# A helical minibinder against a DUF1330 protein

The target is a DUF1330 domain-containing protein from an Acetobacteraceae bacterium: MSPFLTPHQEKTLAEKRPAYVIAEVEITDPAAFQDYVAQAVPTLAPYGGRIIANNPPDPKEGARPAGNILIAMFDSLEDAQKWYHSAAYTPTIKMRQRAANTRLFIVEGVP

The starting design is a 65-residue minibinder: SNEFEGLTDAERYYHRVVIQFEKNHDRIQRRKIREGGGKSRADRAKLASLSRQIRIAESKLRLLA

Here is the predicted structure of the unmutated complex.
């Protein structure tokens, strides 16, 4: 029989917070952007990243974002940060920047 | 036939992401033309072309679902 979680493990699980990578992506060179996607998308899975939104926004208030909104979800801020700074993803950043006007943010979510 | 038949789950995921970006780029271009008036013969032809490409992308996404 598996032991019960320790008090520390139980508290850690209860406080676990996802993280979101949020990107505004205005593609300027579609062929180059496809090359970026080919290199970048496979780098998500080793860190548990998955795309949960990939659409133009429906603007309600304020200035319309110039392009598409992508949201990728990770199990933790640490995983999202490890992904962004990883040896696999980092070289693709300039590919993305050459192919699109982008703003990219990482934000910790709530449990 | 299904042009995506035989792909691994990872390959299917990659194609879904690419096609979604392509569709969204076309939707943004279509919106820009409509906001710019969209009434000239050239504009109407481009709008029709973009709408066809969007429908093709939607069909491909259904095959990849």
């Amino acid at each position: 029989m598996s032991p019960f979680l320790t008090p520390h493990q139980e508290k850690t699980l209860a406080e676990k917070r996802p993280a979101y990578v949020i990107a505004e992506v205005e593609i300027t060179d579609p062929a180059a952007f496809q090359d970026y996607v080919a290199q970048a998308v496979p780098t998500l899975a080793p860190y548990g990243g998955r795309i949960i939104a990939n659409n133009p926004p429906d603007p309600k208030e304020g200035a319309r974002p110039a392009g598409n909104i992508l949201i990728a979800m990770f199990d933790s801020l640490e995983d999202a940060q490890k992904w962004y700074h990883s040896a696999a993803y980092t070289p693709t950043i300039k590919m993305r920047q050459r192919a699109a006007n982008t703003r990219l943010f990482i934000v910790e979510g709530v449990p | 036939s299904n042009e995506f038949e035989g792909l691994t789950d990872a390959e299917r995921y990659y194609h879904r992401v690419v096609i979604q970006f392509e569709k969204n780029h076309d939707r943004i271009q279509r919106r820009k033309i409509r906001e710019g008036g969209g009434k000239s013969r050239a504009d109407r032809a481009k709008l029709a072309s973009l709408s066809r490409q969007i429908r093709i992308a939607e069909s491909k996404l259904r095959l990849l679902a």

The binder's first helix lies across the site. Toward its N-terminal end it meets a largely nonpolar surface, formed by the target's helical residues F33, V37, A38 and V41 and strand residues I27, I51 and L70. Farther along it passes the target's asparagines N54, N55 and N68, and loop residues P56, G67 and R64.

Every structure here, and every gain, loss or tie, is a computational estimate rather than a measurement. Each variant is compared with the reference, the best design up to that point.

## The middle of the helix and its neighbors

Q20E puts a negative charge on a binder glutamine that rests against target N54 and hydrogen-bonds to its backbone and to N55. Per the model, Q20E probably lowers affinity, and the starting design remains the reference. The variant cannot be placed reliably on the target. Glutamate lacks glutamine's hydrogen-bond donor, and its charge may be unwelcome near backbone oxygens.

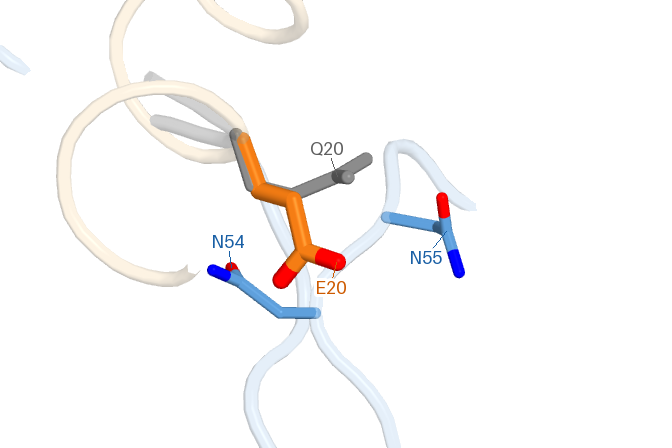
Q20E beside target N54 and N55, with the old side chain in gray, the new one in orange and target residues in blue. Here and below, any dashes link polar atoms that lie close in one sampled model; the discussion ignores those that don't recur across predictions.

F21Y adds a hydroxyl to a binder ring that sits among target F33, V37, N54 and L70. This variant is expected to bind far less tightly than the reference, so F21 stays. No dependable bound arrangement emerges. The mostly nonpolar pocket probably offers the hydroxyl too little room, or no partner to replace the water it sheds.

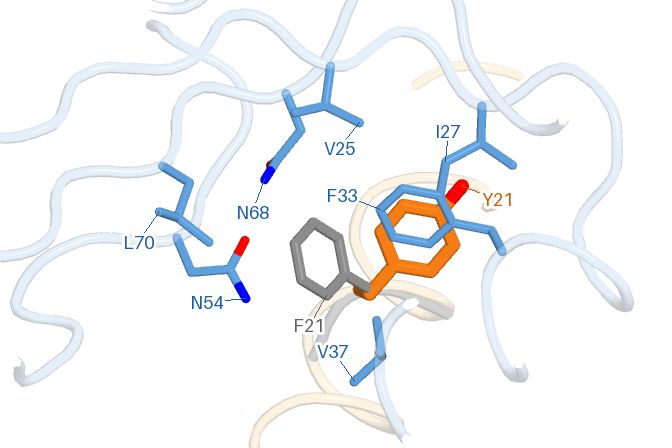
F21Y overlaid on the reference pose, among target V25, I27, F33, V37, N54, N68 and L70.

I28T puts a smaller, polar residue where the binder's isoleucine touches target P56, G67 and N68. The predicted effect is a looser hold, and the substitution is dropped. T28 makes no lasting contact, and binder R27 also stops touching target P56. The isoleucine's nonpolar bulk seems to seat this part of the helix against the loop.

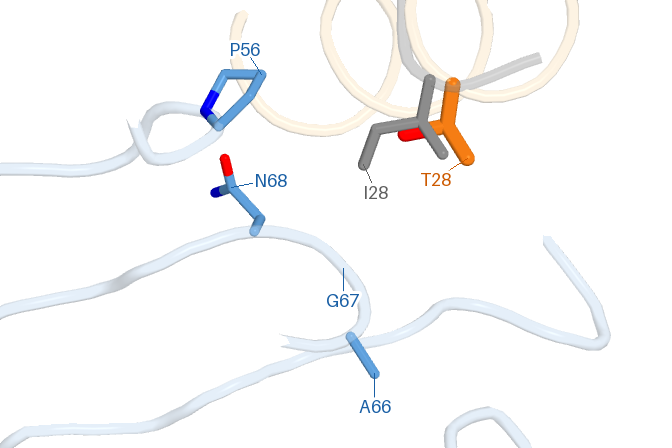
I28T near target P56, A66, G67 and N68.

E22A removes a binder glutamate that only grazes target Q34. The model says this strengthens the interface, and the variant becomes the reference. A22 has no persistent target contact, so contacts do not explain the gain. Alanine's preference for helices or the removal of a charge may contribute.

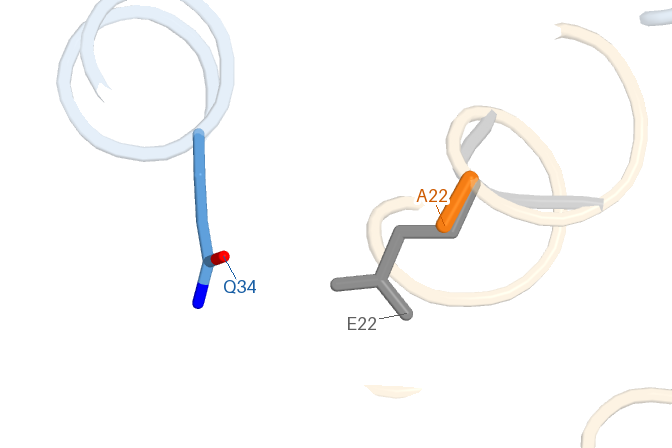
E22A beside target Q34.

V18K replaces a binder valine lying against target Q34 and V37. Applied to the reference, it is predicted to favor binding, and E22A+V18K is carried forward. K18 lies along Q34 and no longer touches V37. A polar side chain may suit the neighboring glutamine better, and lysine also fits a helix more readily than valine does.

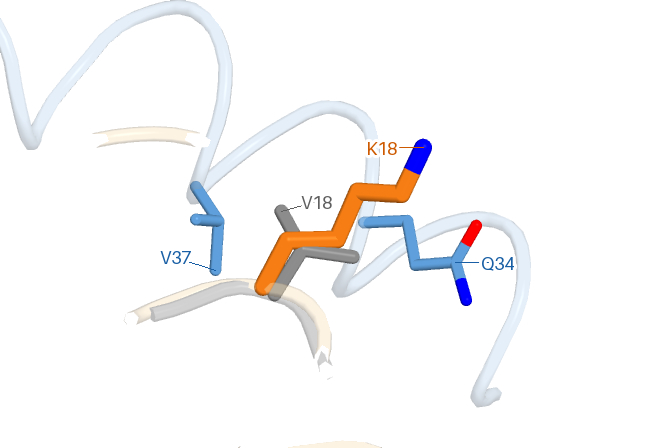
V18K beside target Q34 and V37.

## The nonpolar pocket and the asparagines

F21L exchanges the binder's ring, in contact with target F33, V37, N54 and L70, for a smaller branched side chain. Per the model, affinity probably falls sharply, and the reference stands. The variant's position on the target is uncertain. Together with F21Y, this suggests that the pocket selects for both the shape of a flat ring and a fully nonpolar surface.

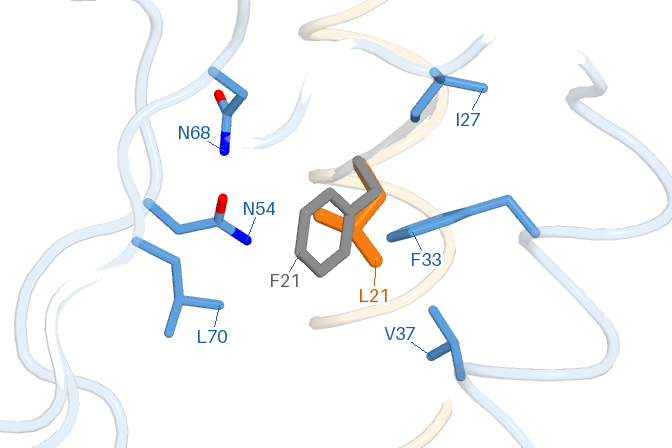
F21L overlaid on the reference pose, among target I27, F33, V37, N54, N68 and L70.

N24M alters a binder asparagine that hydrogen-bonds to target N68 and the backbone of N54, while touching P56 and N68. The variant is expected to bind much less tightly and is set aside. M24 touches target N55, P56 and N68 but makes neither hydrogen bond, and binder R27 loses its bond to N55. Nonpolar contact apparently cannot replace this polar network.

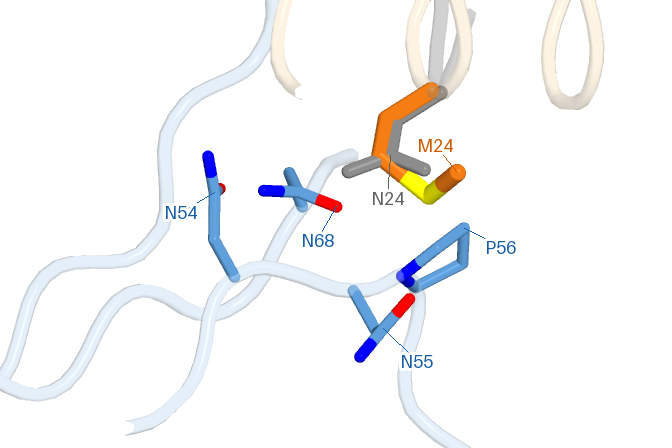
N24M among target N54, N55, P56 and N68.

## Along the target's helical surface

K18S shortens the binder lysine that lies along target Q34. The computed hold is neither tighter nor looser, so K18 stays. S18 only brushes target Q34 and V37, while binder F21 gains contact with target I27. A long, positively charged side chain therefore seems optional here.

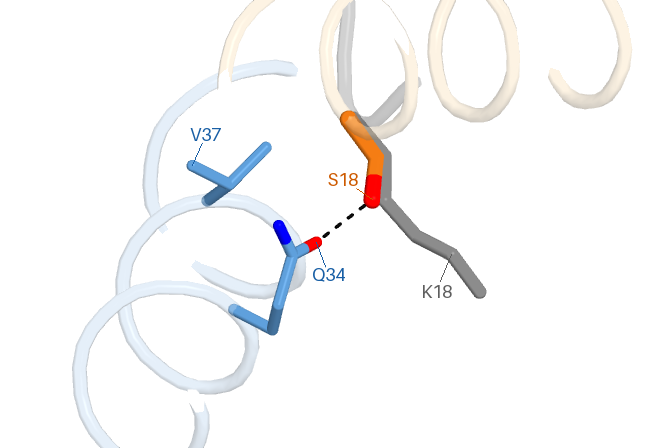
K18S beside target Q34 and V37.

Y14V replaces a large binder aromatic resting on target V37 and A38. The model predicts a stronger interface, making E22A+V18K+Y14V the reference. V14 meets target A38, V41 and P42. Binder V17 and K18 now reach target V37, and binder F21 reaches target I27. The smaller side chain may let the helix settle more snugly, improving the fit of residues a turn or two away.

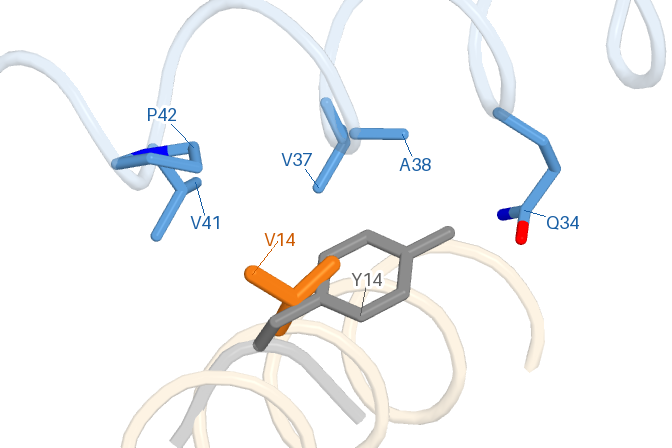
Y14V near target Q34, V37, A38, V41 and P42.

Y13E changes a binder tyrosine that touches target V41 and hydrogen-bonds to the backbone of I51. Applied to the reference, it is predicted to be neutral for binding, and Y13 is kept. E13 has only glancing contact with V41 and I51, but binder K18 gains contact with target A38, and binder Q20 with target N54. These adjustments may offset the loss, or the tyrosine may contribute less than its contacts suggest.

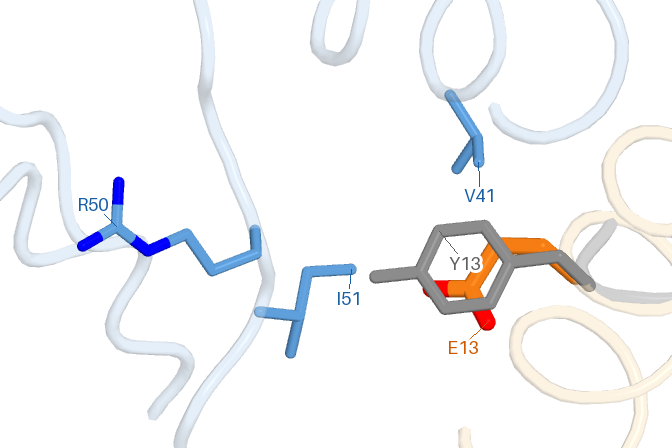
Y13E near target V41, R50 and I51.

## The loop residues and adjoining strands

R31E reverses the charge of a binder arginine lying against target R64, which is also positive. Per the model, affinity probably changes little, and the reference stands. E31 forms no stable contact with the target. Opposite charges look attractive on paper, but flexible side chains surrounded by water need not pair.

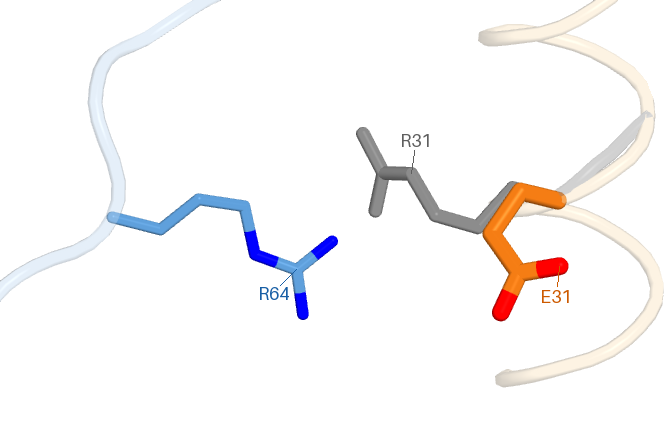
R31E beside target R64.

N24F puts an aromatic ring in place of the binder amide that bridges target N68 and the N54 backbone, next to P56. The variant is expected to bind far more weakly, so N24 stays. F24 touches target N54, N55, P56 and N68 without hydrogen bonding. Binder Q20 loses its bond to N54, and binder R27 loses both its bond to N55 and its contact with P56. The ring probably crowds out its neighbors' interactions as well as giving up the amide's.

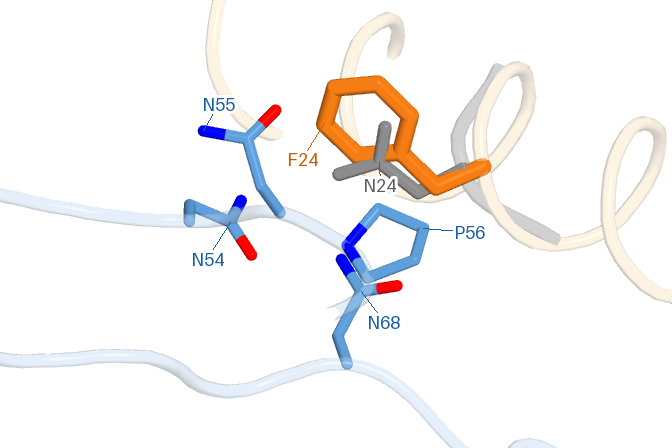
N24F among target N54, N55, P56 and N68.

I28N introduces an amide where the binder's isoleucine covers target P56, G67 and N68. The modelled hold is looser, and I28 is retained. N28 finds no consistent partner, binder N24 no longer rests against target N68, and the salt bridge from binder E35 to target R64 disappears. As with threonine, a polar replacement appears to unsettle the surrounding stretch of interface.

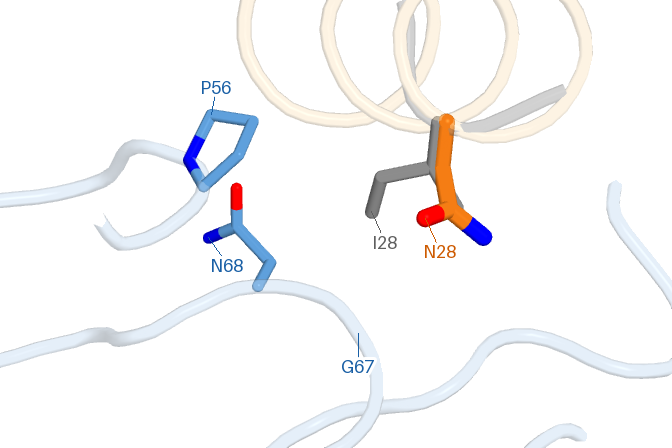
I28N near target P56, G67 and N68.

## Polar neighbors along the helix

K18A trims a binder lysine that, in this reference, touches target Q34 and V37 and has a backbone hydrogen bond with Q34. The model says the interface weakens, so lysine stays. A18 keeps only the backbone bond. Binder V14 loses contact with target A38, and binder Q20 trades its hydrogen bond to target N54 for simple contact. Since serine is tolerated, polarity may matter more than length, although that comparison precedes Y14V.

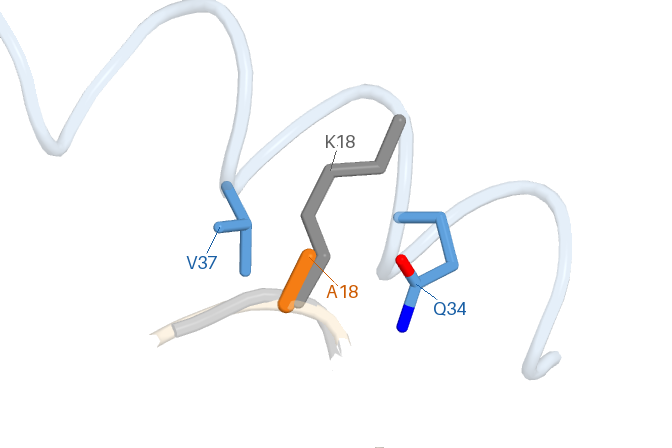
K18A beside target Q34 and V37.

R31M removes the binder's positive charge next to target R64 while keeping a long side chain. Applied to the reference, it has no clear effect on predicted binding and is not adopted. M31 just skims R64. With positive, negative and neutral residues faring alike, this position probably contributes little.

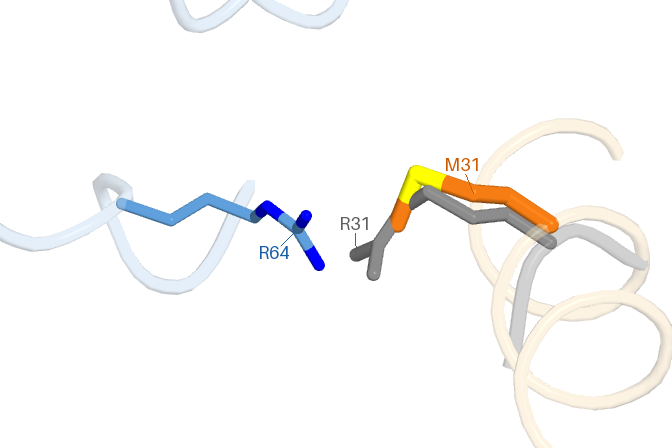
R31M beside target R64.

N24H puts a polar ring in place of the binder asparagine that touches target P56 and bonds to N68 and the N54 backbone. Per the model, it probably lowers affinity, and the reference is unchanged. H24 keeps the backbone bond, adds one to target N55 and touches N55, P56 and N68. However, the bond to N68 is gone, and binder R27 loses its hold on N55 and P56. Preserving part of the network may explain why histidine costs less than methionine or phenylalanine.

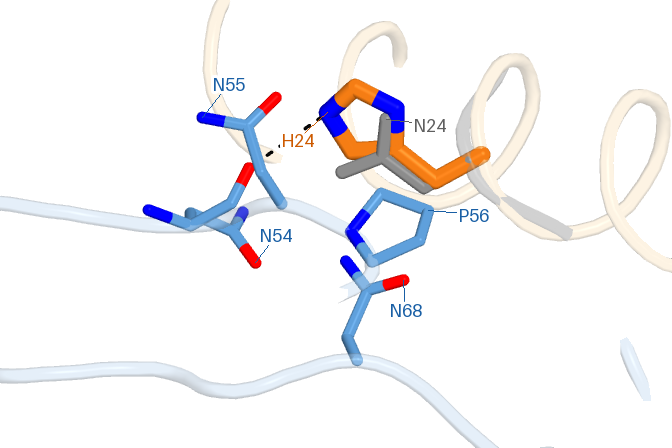
N24H among target N54, N55, P56 and N68.

Q20S shortens the binder glutamine that hydrogen-bonds to target N54. The variant is expected to bind about as well as the reference, which keeps Q20. S20 hardly reaches N54, so the bond appears dispensable in this design. That points to the added charge as the likelier problem with Q20E.

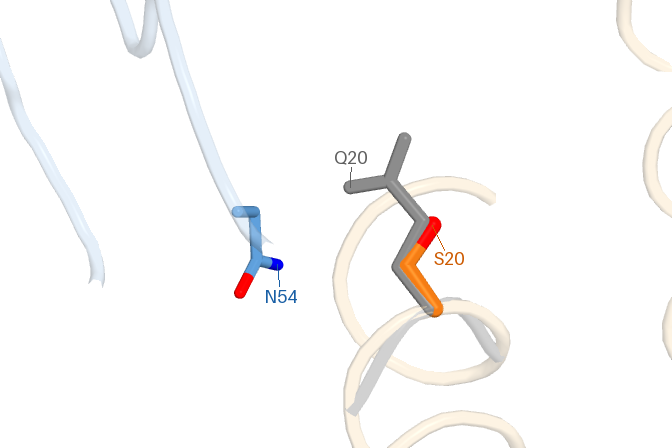
Q20S beside target N54.

## The whole interface

The best design overall is Y14V+V18K+E22A, with a confidently modelled interface and far better predicted binding than the start: SNEFEGLTDAERYVHRVKIQFAKNHDRIQRRKIREGGGKSRADRAKLASLSRQIRIAESKLRLLA

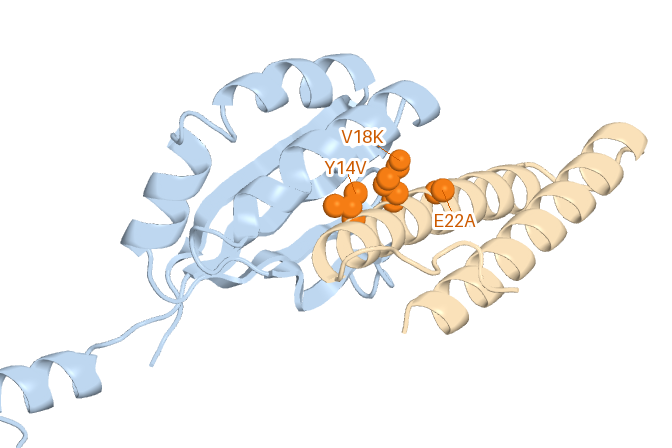
The final complex, with the target in pale blue, the binder in pale orange and the side chains changed by Y14V+V18K+E22A as orange spheres.

The predictions favor a binder built around positions 21, 24 and 28. Position 21 calls for phenylalanine, which in the final design fits among target V25, I27, F33, V37, N54, N68 and L70. Position 24 calls for asparagine's compact amide, linking target N68 and the N54 backbone. Position 28 suits a nonpolar side chain such as isoleucine against target P56 and G67.

Along the target's helical surface, the predictions favor a compact valine at binder position 14, a polar residue such as lysine at 18, and alanine over glutamate at 22. Binder positions 13 and 31 tolerate the substitutions tried, and 20 accepts serine. The changes to avoid, all predicted to weaken binding, are tyrosine or leucine at 21, bulkier residues at 24, small polar residues at 28, alanine at 18 and glutamate at 20.